# Substitutions in a minibinder against an AraC effector-binding domain-containing protein

Target sequence: MQPRIETIAAKTLVGMRLTMSLTHNRTSDLWRAFMPLRHQIANQLSTELISLQTYPAGYFDAFNPAVEFEKWALAEMSDVGNVPDKMQAFTLPGGLYAVFLDKGSSSDTRTIQYIFTTWLPASAYELDHRPHFEVLGANYKNADPHSEEEIWIPIRPKTMAIPI

Starting minibinder: MKKKEKVEIKFLFEGIPIVIKITLIGLGKGDIEIEFSGDFDNKELVMDIINYIRKLLKKFKVNNLKSLKKVKKEFLKQNKKFEKEMKKKQ

This is the structural model for those sequences.
């Protein structure tokens, strides 16, 4: 499995967020709130939706499933218009990403396992401190083993030691 | 053929068993293979576990069985601390 490597400019997205944890997962609540309201996003460029997570500093320094993070359900606007009343703008940072095509249902973790156990350690890259996200496009089908989505991993080149 | 050195980390997450096997590969190079077995319906849990293990591998500069066993010990210590915190919230 080989990703494509993308460099993108920063983007303005619009949607909804919830604070949650692995021991109190509210992902389904987030999407149930967002989906009926997504039609309020004027000038949406495509039918693509974005599932995105932001983590507090130090989140990955210890394994603690009770630590909170934010999850977002988002869409890209073609024009910066009025943000819908119950929604918020989110600036997606630009930069370098590794993009993996993930085939399977949303409960299938095999691609995530491969990325973090195998691909990333063997690559010329390391994780960058920017959001992780998935792009849910035309081939996305909820709870369907034939579903496809893109997994976007923020990366940077591994640094080499530089003598002072 | 030399015997591969490995550790196995087993724990429960909300009653679901999770197993992580970490194997030293490429004798003298310190290469690592990680196999994850457990509840597969939570991508964030898998990512959190693997990222923490990778930090521990770096922290202990793992290149032999002794240093690999330190990763197992530290992971289980952290998980036990989390489990104690969850019991206090009851």
């Amino acid at each position: 499995m080989q990703p494509r490597i993308e460099t993108i400019a920063a983007k303005t997205l619009v949607g909804m967020r919830l604070t949650m944890s692995l021991t109190h997962n509210r992902t389904s609540d987030l999407w149930r709130a967002f989906m009926p309201l997504r039609h309020q996003i004027a000038n949406q460029l495509s039918t693509e939706l974005i599932s995105l997570q932001t983590y507090p500093a130090g989140y990955f320094d210890a394994f603690n499933p009770a630590v909170e993070f934010e999850k977002w359900a988002l869409a890209e606007m073609s024009d910066v218009g009025n943000v819908p009343d119950k929604m918020q703008a989110f600036t997606l940072p630009g930069g370098l990403y590794a993009v993996f095509l993930d085939k399977g249902s949303s409960s299938d973790t095999r691609t995530i396992q491969y990325i973090f156990t195998t691909w990333l350690p063997a690559s010329a890259y390391e994780l960058d401190h920017r959001p992780h996200f998935e792009v849910l496009g035309a081939n996305y089908k909820n709870a369907d083993p034939h579903s496809e989505e893109e997994i976007w991993i923020p990366i940077r080149p591994k640094t080499m030691a530089i003598p002072i | 053929m030399k015997k591969k050195e490995k550790v196995e980390i087993k724990f429960l997450f909300e009653g679901i068993p999770i197993v992580i096997k970490i194997t030293l590969i490429g004798l003298g190079k310190g290469d690592i293979e990680i196999e994850f077995s457990g509840d597969f319906d939570n991508k964030e849990l898998v990512m959190d576990i693997i990222n923490y293990i990778r930090k521990l591998l770096k922290k202990f500069k793992v290149n032999n069985l002794k240093s690999l066993k330190k990763v197992k010990k530290e992971f289980l210590k952290q998980n036990k601390k989390f489990e104690k915190e969850m019991k206090k919230k009851q």

All structures and outcomes here are computed predictions, and no affinity has been measured.

## Around target Phe63 and Leu22

The F75Y design is predicted to bind less well than the starting sequence, which serves as the first working design. Phe75, in binder helix 2, rests against target Phe63. Tyrosine only grazes that ring, and binder Phe11 loses contact with it too. The added hydroxyl probably fits poorly in this nonpolar cluster.

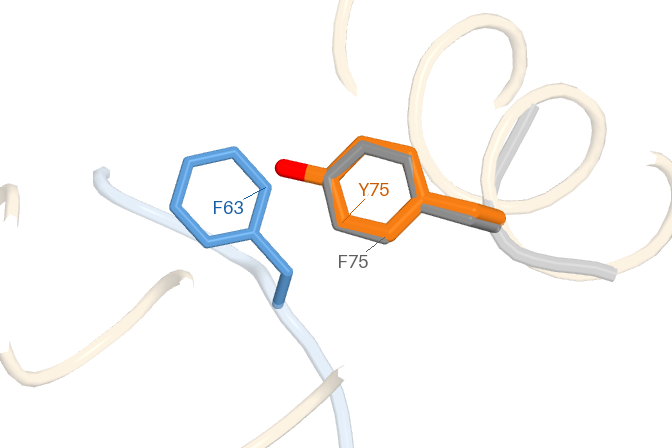
F75Y beside target Phe63, with the old side chain gray, the new one orange and target residues blue. Here and below, any dashes link polar atoms that lie close in one sampled model; the text counts only contacts that most of the models share.

Compared with the working design, E14R/E85D has weaker predicted binding. Binder loop position 14 only brushes target Leu22 and Thr23, whether it holds glutamate or arginine. In helix 2, Glu85 hydrogen-bonds to target Asn64, whereas the shorter aspartate finds no steady partner. Lost reach is a plausible cause, although the substitutions are not tested separately.

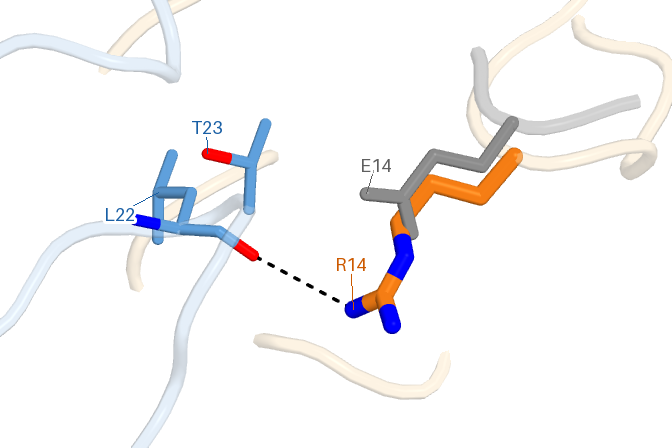
E14R near target Leu22 and Thr23.

As a result of D48R, much of the predicted affinity is lost. Asp48, in binder helix 1, lies against target Leu22, Tyr59 and Phe63 and hydrogen-bonds to Tyr59. Arginine keeps a bond to Tyr59 and adds others to the backbone of that target loop, but it leaves Leu22, and binder Gln78 loses its bond to the Phe63 backbone. The long, positive side chain may disturb a site better suited to a compact one.

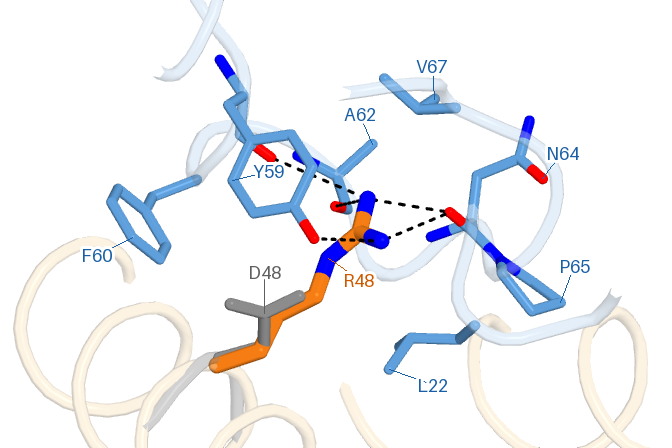
D48R with target Leu22, Tyr59, Phe60, Ala62 and Asn64.

L45I lowers the predicted affinity. Leu45, in binder helix 1, touches both target Leu22 and Phe63, while isoleucine reaches only Leu22. Binder Phe13 trades Leu22 and Thr23 for Phe63, which binder Phe11 no longer contacts. Both side chains are hydrophobic and equal in size, so the position of the branch appears to matter.

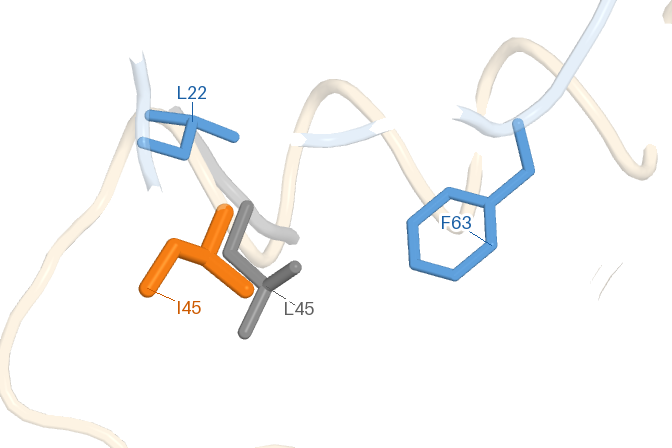
L45I with target Leu22 and Phe63.

## Along binder helix 1

The K43L/Y52M design is predicted to bind far less well, and no reliable bound arrangement emerges. In the working design, Lys43 forms salt bridges with target Asp102, Glu134 and Glu149, and Tyr52 lies along target Asp61, Ala62 and Phe63. The pair removes both a complementary charge and an aromatic surface, and either loss could be responsible.

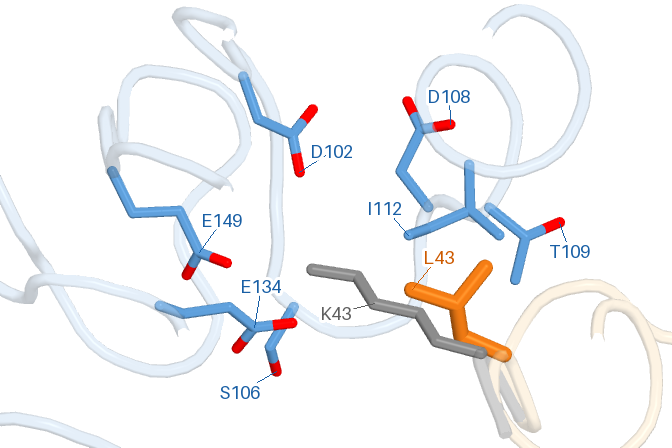
K43L, laid onto the earlier design's pose, with target Asp102, Ile112, Glu134 and Glu149.

K43Y/N51G and the working design have about the same predicted affinity. Binder Tyr43 gives up the salt bridges but stays against target Ile112 and hydrogen-bonds to target His132 and Glu134. Glycine at binder position 51 scarcely touches target Phe60, which asparagine contacted. Elsewhere, binder Glu44 gains a hydrogen bond to target Asn25, while binder Met47 leaves target Tyr55 and Phe60. Gains may offset losses, and a positive charge at position 43 does not seem indispensable. Neither substitution is kept.

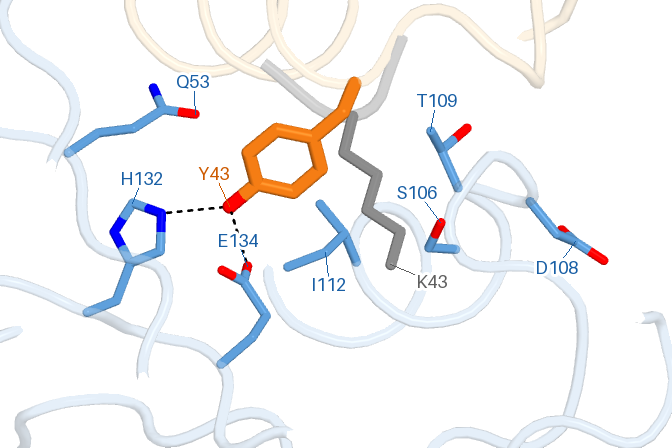
K43Y with target Ile112, His132 and Glu134.

## The target's Leu22–Thr23 and Phe60–Pro65 loops

With F13Q/Q78Y, predicted affinity falls sharply. Phe13, in binder strand 1, covers target Leu22, Thr23 and Pro65, whereas glutamine makes no lasting contact. In helix 2, Tyr78 spreads over target Phe63, Asn64 and Pro65 but lacks the hydrogen bond that Gln78 made to the Phe63 backbone. Either the lost nonpolar cover or the lost bond could contribute.

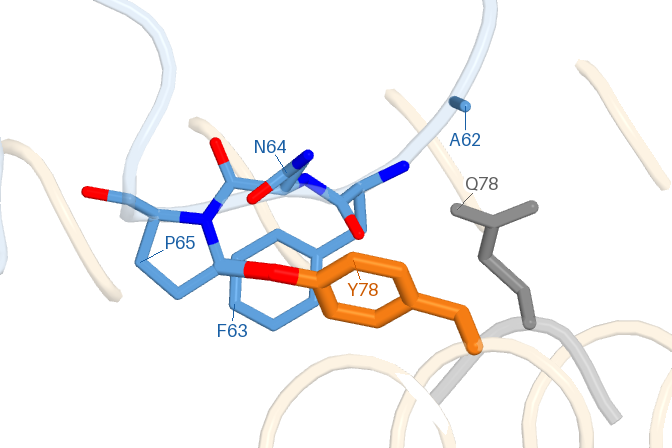
Q78Y with target Ala62, Phe63, Asn64 and Pro65.

K55Q leaves predicted affinity essentially unchanged and is not adopted. Lys55, in binder helix 1, touches target Phe60 and forms a salt bridge with target Asp61. Glutamine instead hydrogen-bonds to Asp61 and the Phe60 backbone, apparently an even exchange. Binder Lys43 also loses its bridge to target Glu134, with no evident cost.

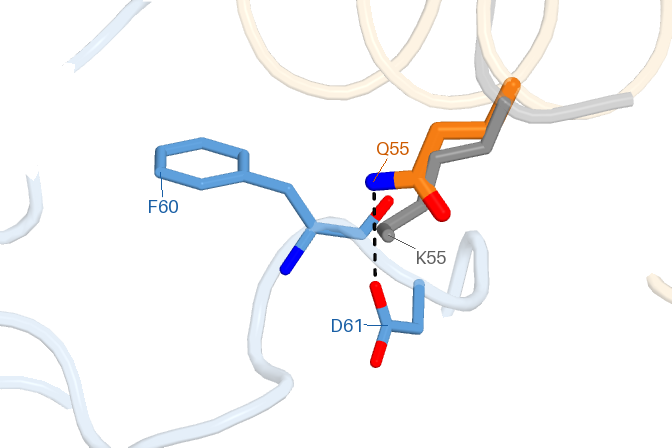
K55Q with target Phe60 and Asp61.

The K55Y design is likewise predicted to bind about as well as the working design, which stays in place. The tyrosine simply leans on target Asp61, with neither a salt bridge nor a hydrogen bond. Together with the glutamine result, this suggests that binder position 55 depends little on charge.

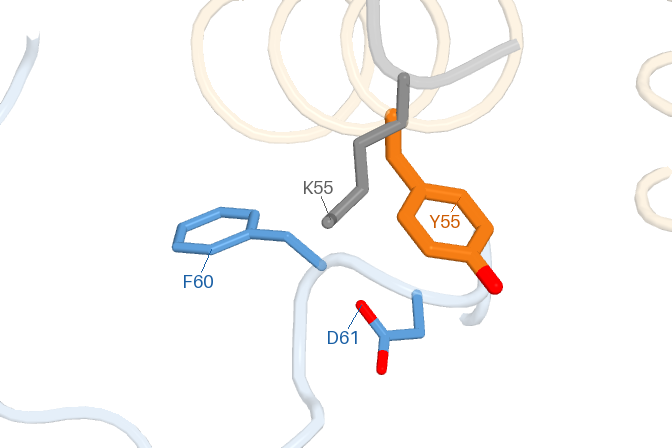
K55Y with target Phe60 and Asp61.

Relative to the working design, F13L has weaker predicted binding. Binder Leu13 contacts target Phe63 in place of Leu22, Thr23 and Pro65, and binder Phe11 loses Phe63. Hydrophobicity alone seems insufficient here, probably because leucine cannot span both target loops as the broader ring does.

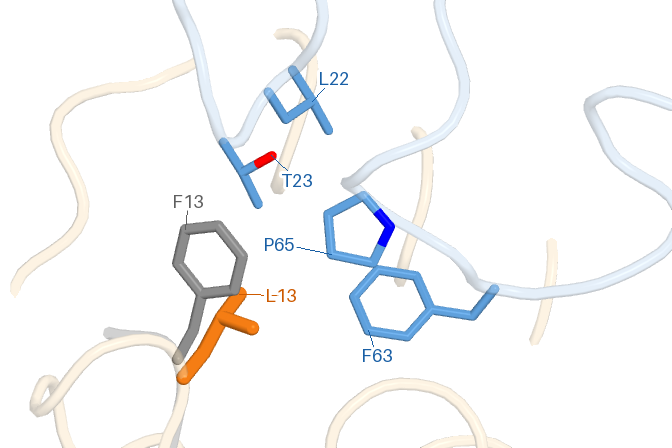
F13L with target Leu22, Thr23, Phe63 and Pro65.

As a result of E14F, predicted affinity declines. The new ring in the binder loop settles against target Thr23, which glutamate only skimmed. However, binder Phe13 loses Thr23 and binder Phe11 loses target Phe63, so the added contact may come at the expense of existing ones.

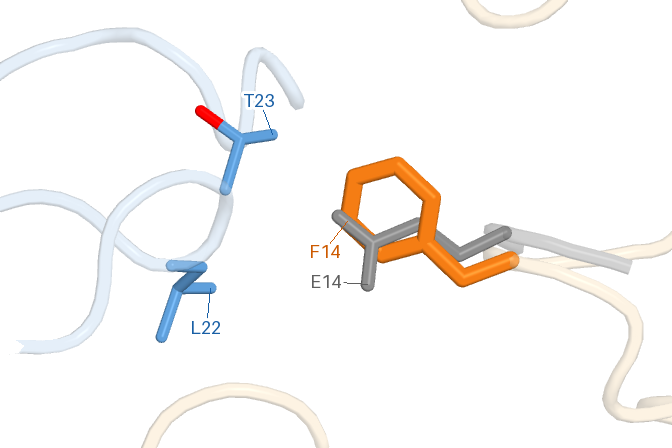
E14F with target Leu22 and Thr23.

## Around the target's Ser106–Pro121 segment and Phe60–Phe63

D41Y has little effect on predicted affinity and is not retained. Asp41, in the binder loop before helix 1, touches target Ser107. Tyrosine makes only glancing contact with target Ser106, Ser107 and Thr109, suggesting that this polar edge offers a large ring little to grip.

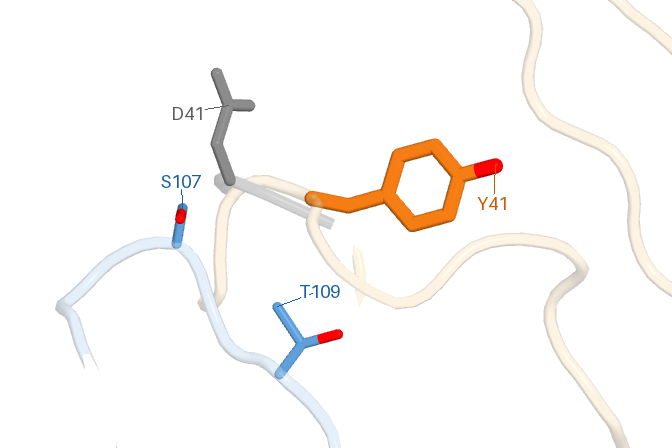
D41Y near target Ser107 and Thr109.

The R54K/F75P design is predicted to bind much more weakly, and its position on the target cannot be modelled with confidence. In the working design, binder Arg54 lies against target Leu120 and Pro121, and binder Phe75 against target Phe63. Lysine preserves the charge, whereas proline removes a ring and tends to break helices. Proline is therefore the likelier cause, though this is not isolated.

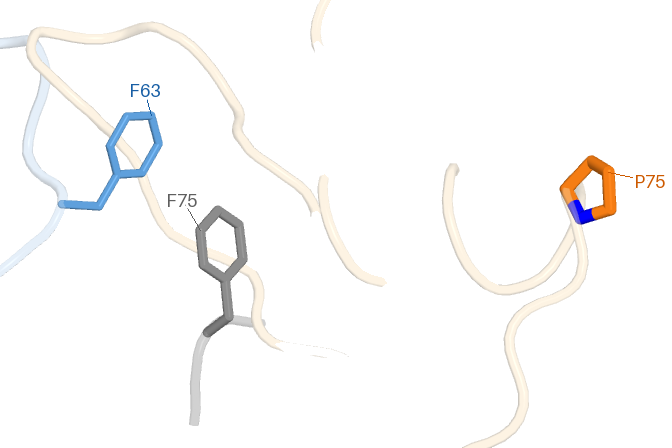
F75P, laid onto the earlier design's pose, with target Phe63.

Compared with the working design, N51L is predicted to bind more tightly, and it becomes the new working design. Asn51, in binder helix 1, touches only target Phe60. Leucine keeps that contact and extends to target Phe116 and Leu127, probably filling a hydrophobic recess that the polar amide used poorly. The gain comes even though binder Lys43 loses its bridge to target Glu134 and binder Glu44 sits near that like charge.

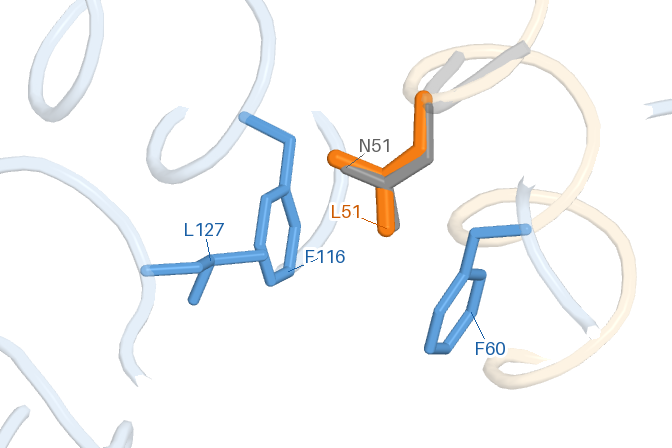
N51L with target Phe60, Phe116 and Leu127.

With I34V/F40D added, predicted affinity rises, and both substitutions are carried forward alongside N51L. In binder strand 3, Ile34 touched target Thr117, whereas Val34 makes a backbone hydrogen bond to target Gln113. Binder loop position 40 has only marginal contact before and after. Binder Phe36 shifts from target Gln113 to Thr109, and Glu44 is no longer close to target Glu134. This edge of the binder may be seated better, but neither substitution can be credited alone.

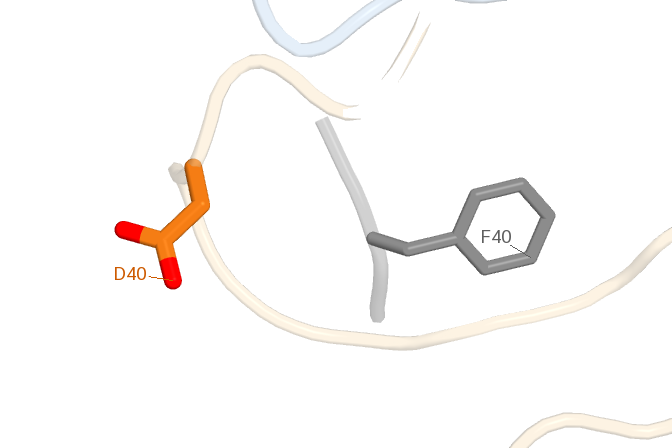
F40D, with the old binder laid onto the new pose and no target residue close enough to be drawn.

D39Y/I50M greatly lowers predicted affinity relative to this working design and is discarded. Binder loop position 39 hardly reaches the target with either side chain. In helix 1, methionine touches the same target residues as isoleucine: Gln113, Phe116 and Thr117. The contacts do not explain the decline.

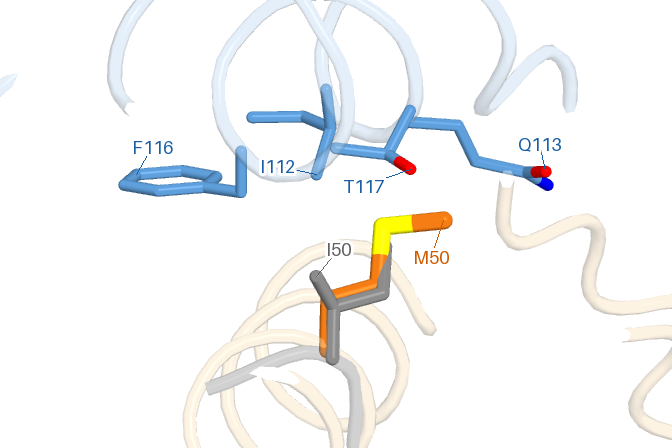
I50M with target Ile112, Gln113, Phe116 and Thr117.

## The interface as a whole

The best design is I34V/F40D/N51L, with a confidently modelled interface and far better predicted binding than the starting sequence.

Final minibinder: MKKKEKVEIKFLFEGIPIVIKITLIGLGKGDIEVEFSGDDDNKELVMDIILYIRKLLKKFKVNNLKSLKKVKKEFLKQNKKFEKEMKKKQ

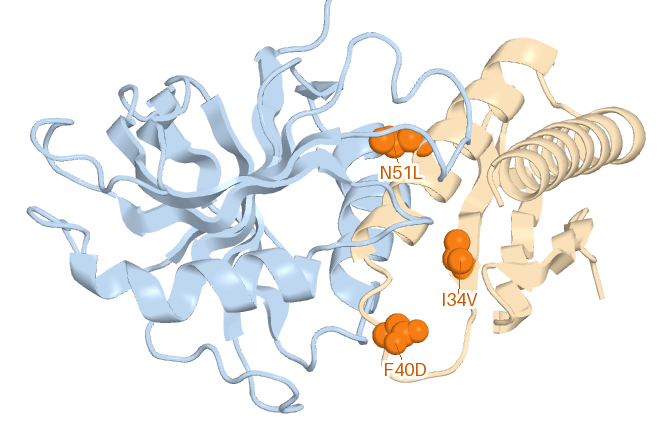
The final complex, with the target pale blue, the binder pale orange and the side chains changed by I34V/F40D/N51L as orange spheres.

The predictions favor a binder that surrounds target Phe63 with well-fitted hydrophobic side chains, supplied here by Leu45, Ile49, Tyr52, Phe75 and Phe82. Leucine is preferred to isoleucine at binder position 45, and phenylalanine to tyrosine at 75. Phenylalanine at 13 bridges target Leu22, Thr23 and Pro65. Binder Met47, Ile50 and Leu51 cover the nonpolar patch around target Phe60 and Phe116, with Leu51 the only substitution shown to help on its own.

Among the binder's polar residues, compact Asp48 suits target Tyr59, and Gln78 bonds to the target backbone. Lys43 complements target Asp102 and Glu149, although tyrosine is tolerated there alongside N51G. Positions 41 and 55 accept the replacements tried, and Val34 with Asp40 is favored as a pair. The predictions argue against arginine at 48, a smaller side chain at 13, a bulky ring at 14 and, less directly, proline within helix 2. New contacts appear to be of little value when they displace established ones around target Phe63 and Leu22.